Student: The target is a BFN domain-containing protein from Nitrososphaerota: MLGREDEYVSARISYVGFVDQVGLEGVVILKAEDGREFPMRAFSGEVARHISRFQEGDKGAIPTIYNLVEEIAAMADLMLTEVRVYQSGTVLRANLYFQGRKGEIVLRNYRASDSIALASYYDTPIKVRKSLFEEALEH

The starting nanobody, numbered sequentially along its chain, is: QLQLVESGGGLVQAGGSLRLSCTASGSADDYGWFRQGPGKEREFVAVIFVGIGKTYYVDSVKGRFTISRDNAKNTLYLQMNSLKSEDTAVYYCAAGGLGSFFFDYWGKGTRVTVSS

The two are predicted to dock like this:
Amino acid sequence: MLGREDEYVSARISYVGFVDQVGLEGVVILKAEDGREFPMRAFSGEVARHISRFQEGDKGAIPTIYNLVEEIAAMADLMLTEVRVYQSGTVLRANLYFQGRKGEIVLRNYRASDSIALASYYDTPIKVRKSLFEEALEH
Amino acid sequence: QLQLVESGGGLVQAGGSLRLSCTASGSADDYGWFRQGPGKEREFVAVIFVGIGKTYYVDSVKGRFTISRDNAKNTLYLQMNSLKSEDTAVYYCAAGGLGSFFFDYWGKGTRVTVSS
Repeated sequence: MLGREDEYVSARISYVGFVDQVGLEGVVILKAEDGREFPMRAFSGEVARHISRFQEGDKGAIPTIYNLVEEIAAMADLMLTEVRVYQSGTVLRANLYFQGRKGEIVLRNYRASDSIALASYYDTPIKVRKSLFEEALEH
Repeated sequence: QLQLVESGGGLVQAGGSLRLSCTASGSADDYGWFRQGPGKEREFVAVIFVGIGKTYYVDSVKGRFTISRDNAKNTLYLQMNSLKSEDTAVYYCAAGGLGSFFFDYWGKGTRVTVSS
């Protein structure tokens, strides 16, 4: 059974950038509220560029898929309220929590990278399962 | 299969310095140092993105630790200055696999003990 609320910690993006000079692959470093940090690799360069723009406040100069998601959600009276990141096997997944008029809607098992970018766009909380900081994937 | 071997650990007095080395059997796009203190979880310390020469450090070591790499020798370094007792840990070298969210390759670690 997936975790309770107390099994997640709040985190923020403390770094976004590229691994290579061309910008094909990005990286995000999340910093938990207790000061621990977690590097997340394997972001596409495009997603990393979007996060960088959103962190600097540039959300509307050229509309993207993130703008479209917000517009469609708003038409349905839904607001993204948090993103929760967790490990599934050797990959990172995320669940998206939307608040609507009839309560909460949870969309499950999205790519962590896209979900973090959407959270950055919405300026909404990112939560990370505690196990990501306490037990790293070996092998 | 990338293999990583750390060296340079040892006993040092608080305020002292130590340089760790990590020799890799091949190349990777990014390398990091992690550490695990007594009774603690493994934690991230520093990373270098080789292709762009960019580095990042956790706040607790900023200004005291320096990560660097000699590409010709496939050797990663961690220069640790102004060491504190809380820096006592086994230090692990790590390298990222292509397209992986995690660091896939890890060394066996080198022990650093900082005495008061």

Tutor: Every structure and change in binding here is predicted, not measured.

Student: What's p.Gly96Arg + p.Phe101Leu in the nanobody likely to do to binding?

Tutor: Likely diminish it greatly. In the parent sequence, Gly96 grazes target Arg41, while Phe101 rests against target Met40, Arg41, Ala42 and Leu92. The variant has no reliable pose. Arginine beside Arg41 may cause charge repulsion, but either mutation could be responsible.

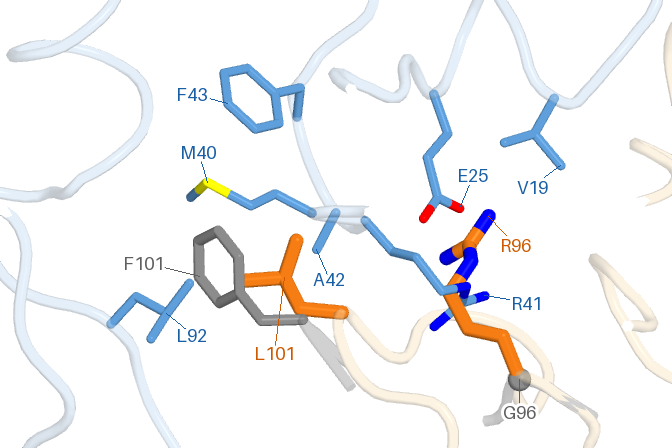
Mutations p.Gly96Arg + p.Phe101Leu are overlaid on the parent pose, with old side chains gray, new ones orange and target residues, including Arg41 and Leu92, blue. The close-ups each come from a single predicted structure, whose polar contacts are dashed; a bond that most other predictions lack is treated as absent in the text.

Student: Is predicted binding stronger or weaker for p.Phe101Trp + p.Phe102Ile?

Tutor: Much weaker. Both original rings contact target Leu92, and Phe102 also meets target Phe38, Gln87 and Thr90. No convincing complex emerges, so enlarging one ring while removing the other may spoil their shared fit.

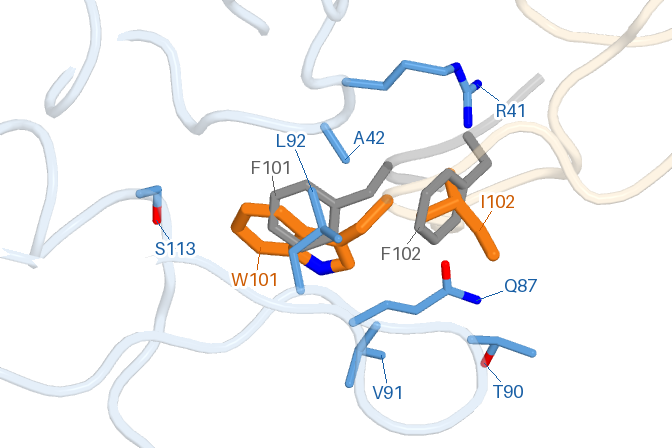
Mutations p.Phe101Trp + p.Phe102Ile appear with target Arg41, Gln87, Thr90 and Leu92.

Student: What is the expected affinity change for p.Ile52Val + p.Phe101Ile?

Tutor: An increase, and this design becomes the parent sequence. Val52 keeps contact with target Asp20 but loses Gln21. Ile101 leaves target Met40, Arg41 and Ala42, keeps Leu92 and gains Val91, while binder Phe102 loses target Thr90. A branched aliphatic side chain may suit the hydrophobic Val91 and Leu92, though neither mutation can take sole credit.

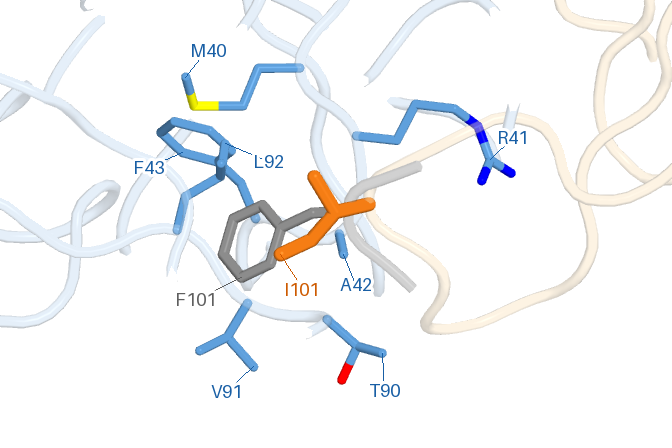
Mutation p.Phe101Ile appears with target Arg41, Val91 and Leu92.

Student: What's p.Tyr56Ser likely to do to binding?

Tutor: Likely diminish it sharply. Tyr56 hydrogen-bonds to target Ser14 and Glu37 and lies against Tyr15, Ile29 and Glu37, all on the target's strands. With serine, the nanobody cannot be placed reliably. Serine keeps a hydroxyl but presumably lacks the reach and packing surface.

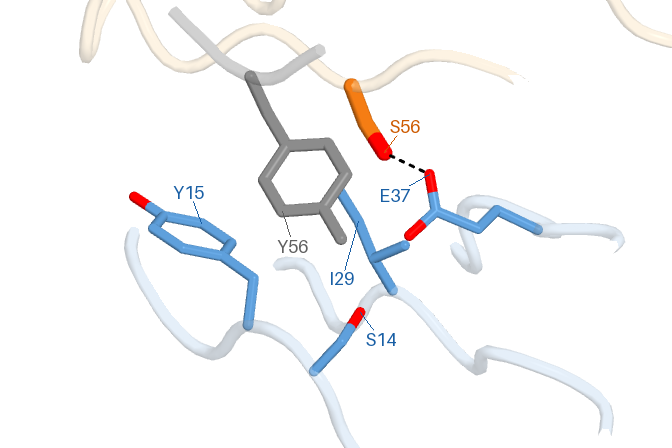
Mutation p.Tyr56Ser is shown with target Ser14, Tyr15, Ile29 and Glu37.

Student: Pick the word for predicted binding with p.Leu98Ile: stronger or weaker?

Tutor: Neither; about equal, so Leu98 stays. Leucine touches target Glu25, whereas isoleucine finds no lasting partner, and binder Trp106 loses target Leu137. Those contacts seem to contribute little.

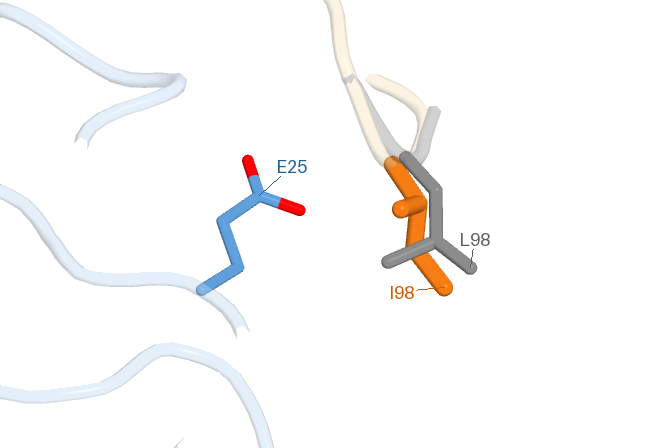
Mutation p.Leu98Ile is shown with target Glu25.

Student: What is the expected affinity change for p.Lys54Phe + p.Ile101Asp?

Tutor: A decrease. Lys54 only brushes target Tyr15, while Phe54 covers Tyr15, Val19 and Val27. Asp101 stays against target Val91 and Leu92 and adds hydrogen bonds to the nearby target backbone. However, binder Phe49 loses target Tyr15, and binder Gly51 loses its bond to target Gln21. Those losses, or placing a charge against hydrophobic residues, may outweigh the gains.

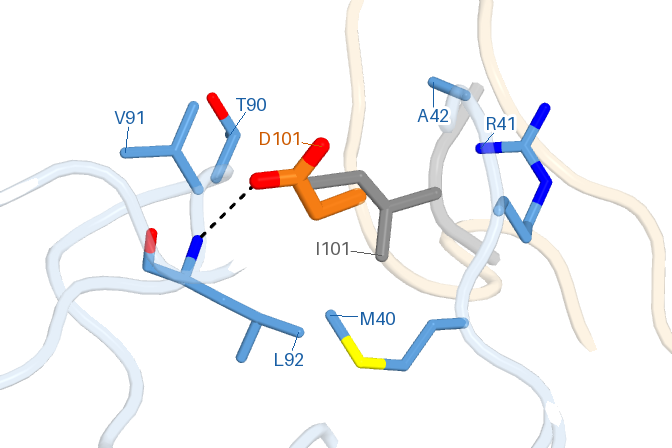
Mutation p.Ile101Asp appears with target Thr90, Val91 and Leu92.

Student: What's p.Gly51Asp + p.Gly96Phe likely to do to binding?

Tutor: Likely enhance it, and both mutations join the parent sequence. Asp51 retains glycine's backbone hydrogen bond to target Gln21, adds a bond to that residue's backbone and contacts target Asp20. Phe96 lies against target Pro39 and Arg41, where glycine hardly reaches. Binder Gly97 and Ser100 lose backbone bonds to target Arg41, as does Gly99 to target Glu25. The new side chains plausibly compensate by filling space, though their shares are unknown.

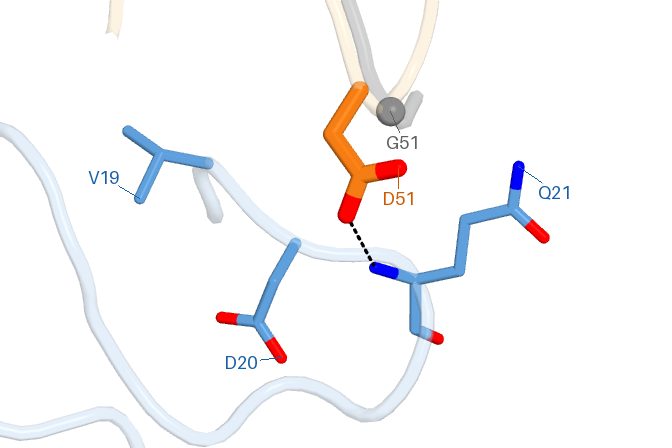
Mutation p.Gly51Asp appears with target Val19, Asp20 and Gln21.

Student: Should p.Tyr56Arg + p.Phe96Tyr make modelled binding stronger or weaker?

Tutor: Far weaker, with no dependable pose. Arginine replaces the ring lying on target Tyr15 and Ile29, and tyrosine adds a hydroxyl to the ring beside target Pro39 and Arg41. Either could disturb packing, even though target Glu37 offers arginine an opposite charge.

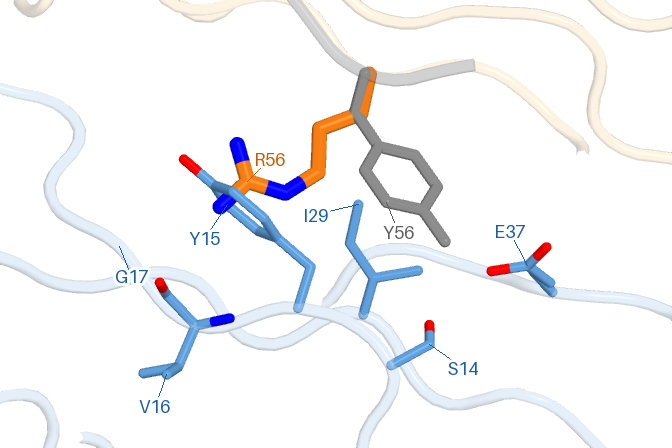
Mutation p.Tyr56Arg is overlaid on the parent pose near target Tyr15, Ile29 and Glu37.

Student: What affinity change is expected for p.Tyr56Phe?

Tutor: A large decrease. Phenylalanine keeps the ring but lacks the hydroxyl for hydrogen bonding to target Ser14 and Glu37, and the pose becomes uncertain. Together with the serine result, this suggests the site needs both ring and hydroxyl.

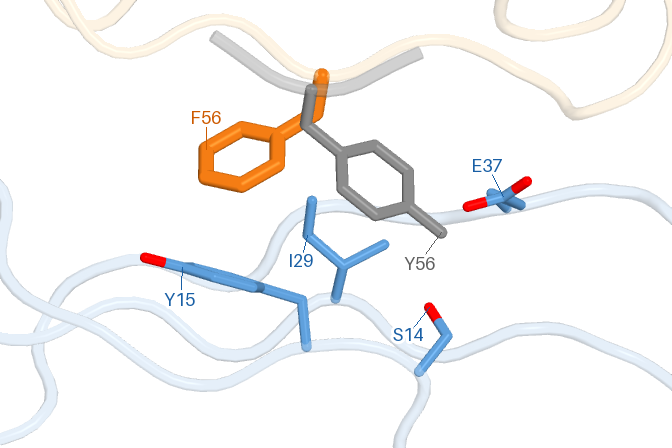
Mutation p.Tyr56Phe is shown with target Ser14, Tyr15, Ile29 and Glu37.

Student: What's p.Phe102Ser likely to do to binding?

Tutor: Likely diminish it. In the current parent sequence, Phe102 nestles among target Phe38, Met40, Leu92, Leu132 and Ala136, between strands and a helix. Serine makes no persistent contact, probably being too small and polar for this hydrophobic patch.

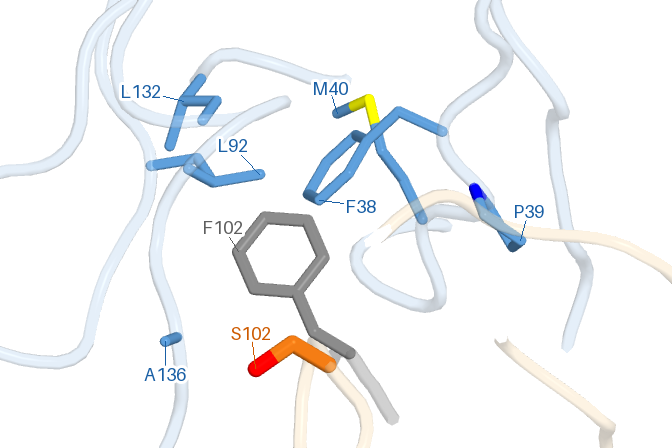
Mutation p.Phe102Ser appears with target Phe38, Met40, Leu92, Leu132 and Ala136.

Student: Stronger or weaker: what is the prediction for p.Asp30His + p.Val52Ser?

Tutor: Much weaker. Asp30 forms a salt bridge with target Arg41, and Val52 now leans on the target loop from Val19 to Gln21. The variant gives no trustworthy complex, perhaps through losing the negative charge, the nonpolar packing or both.

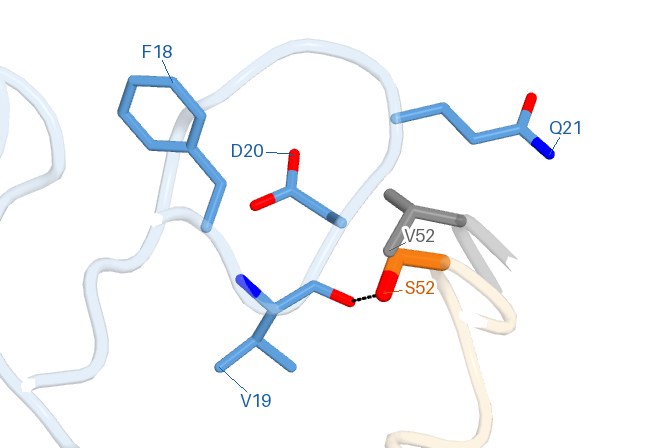
Mutation p.Val52Ser is shown with target Phe18, Val19, Asp20 and Gln21.

Student: What is the expected affinity change for p.Val47Lys + p.Asp51Lys?

Tutor: A steep decrease. Val47 sits at the edge of target Ile29, and Asp51 hydrogen-bonds to target Gln21. The lysine design has no reliable placement. A long, charged side chain may fit poorly near Ile29, or Lys51 may disrupt the loop contacts despite the nearby acidic target Asp20.

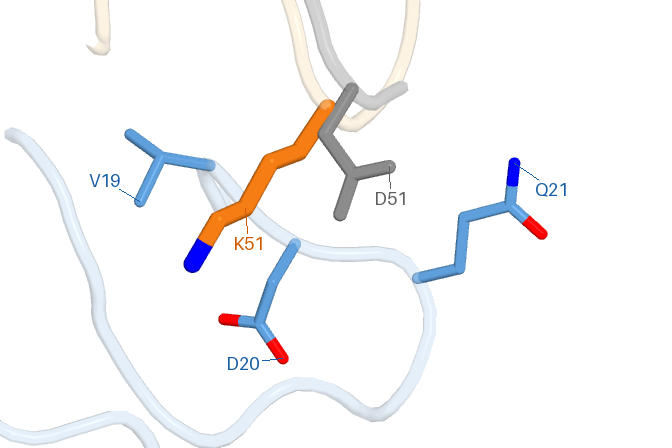
Mutation p.Asp51Lys is overlaid on the parent pose near target Val19, Asp20 and Gln21.

Student: What's p.Val52Ile + p.Phe96Met likely to do to binding?

Tutor: Likely diminish it greatly, leaving the pose unresolved. Val52 meets the target loop around Asp20, and Phe96 meets target Pro39 and Arg41. The starting design accommodates Ile52, which casts suspicion on flexible methionine replacing a flat ring, but the surrounding sequence now differs.

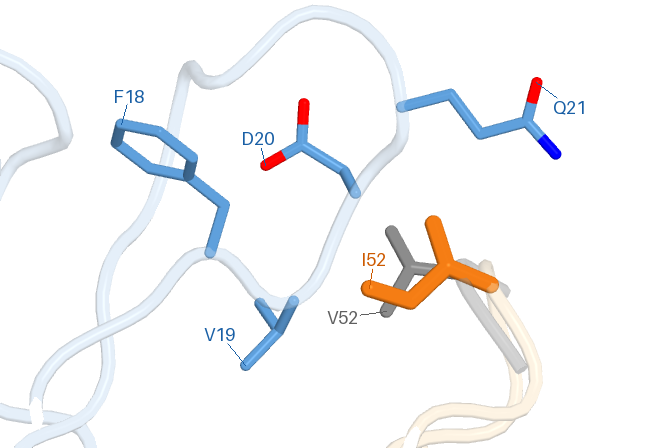
Mutation p.Val52Ile is overlaid on the parent pose near target Val19, Asp20 and Gln21.

Student: Is computed binding stronger or weaker for p.Tyr56Asn + p.Phe102Val?

Tutor: Far weaker, and no credible pose remains. Asparagine removes the ring against target Tyr15 and Ile29, while valine offers less bulk to the patch around target Phe38 and Met40. Either loss would fit the earlier single mutations at these positions.

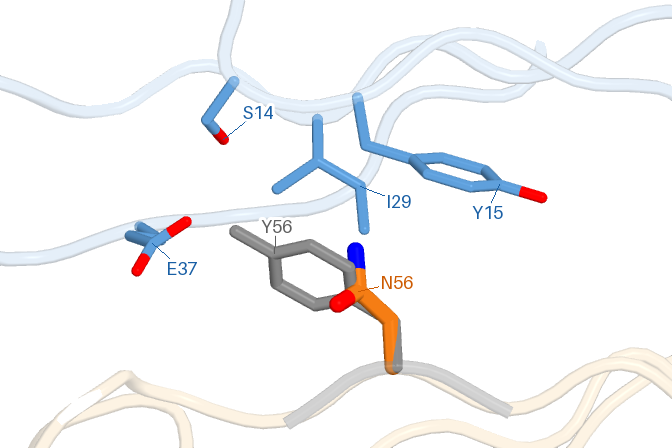
Mutation p.Tyr56Asn appears with target Ser14, Tyr15, Ile29 and Glu37.

Student: What affinity change is expected for p.Leu98Pro?

Tutor: An increase, so Pro98 enters the parent sequence. Neither leucine nor proline holds a stable target contact here, although binder Val52 gains target Phe18. Direct contacts at position 98 don't explain the result; proline may stiffen the binder loop in a useful shape.

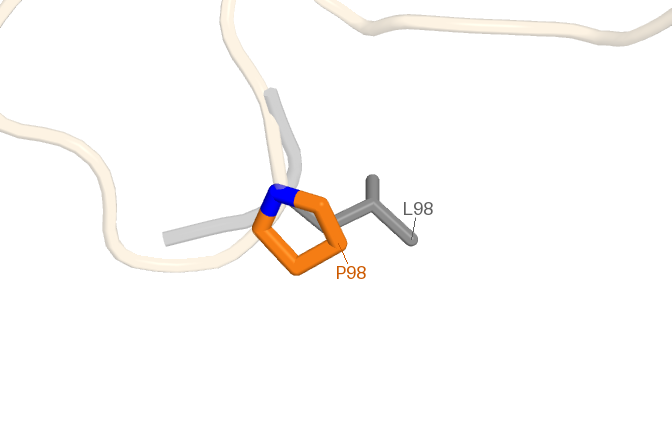
Mutation p.Leu98Pro is shown with no target residue near enough to draw.

Student: What's p.Ile101Ala likely to do to binding?

Tutor: Likely diminish it. Alanine keeps the backbone hydrogen bond that Ile101 now makes with target Arg41 and still touches target Leu92, but loses Val91. Binder Phe34, Phe49 and Val52 also shed contacts, while binder Arg42, Lys54 and Phe102 gain some. A methyl group is probably too small for this hydrophobic surface.

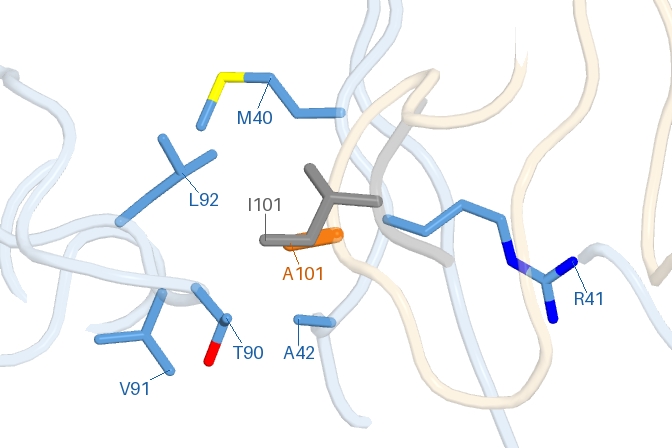
Mutation p.Ile101Ala appears with target Arg41, Val91 and Leu92.

Student: Which design ranks highest overall?

Tutor: The one carrying p.Gly51Asp + p.Ile52Val + p.Gly96Phe + p.Leu98Pro + p.Phe101Ile, with a confidently modelled interface and far better predicted binding than the start: QLQLVESGGGLVQAGGSLRLSCTASGSADDYGWFRQGPGKEREFVAVIFVDVGKTYYVDSVKGRFTISRDNAKNTLYLQMNSLKSEDTAVYYCAAFGPGSIFFDYWGKGTRVTVSS

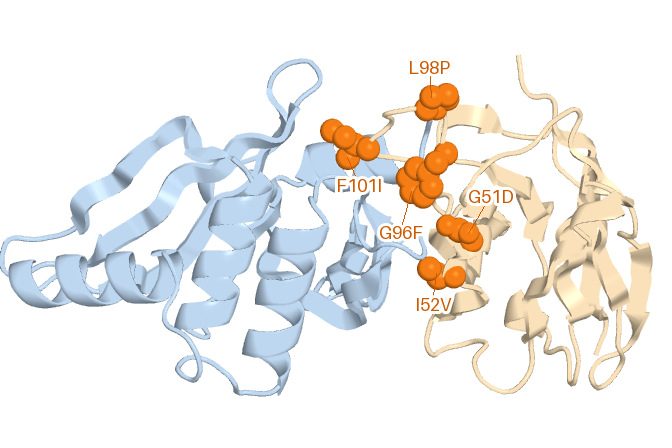
The whole final complex shows the target in pale blue, the binder in pale orange and side chains that differ from the start as orange spheres.

Student: What does this target want from a binder?

Tutor: The predictions most clearly favor tyrosine at binder position 56, with its ring on target Tyr15 and Ile29 and its hydroxyl available to Ser14 and Glu37. They also favor substantial hydrophobic side chains at 101 and 102: isoleucine against target Val91 and Leu92, and phenylalanine between target Phe38, Met40 and the helix. Proline is preferred at 98, perhaps for loop shape.

With evidence only from paired mutations, they favor binder Asp51 and Val52 along the target loop around Asp20, and binder Phe96 and acidic Asp30 at target Arg41. The model also pairs binder Asp29 with target Arg41, Asp59 with target Lys31, and Phe49 with target Tyr15, though no mutation tests these.

They argue against replacing Tyr56, even with phenylalanine, and against shrinking residues 101 or 102. More tentatively, they disfavor a negative charge at binder position 101 and positive charges at 47, 51 or 96.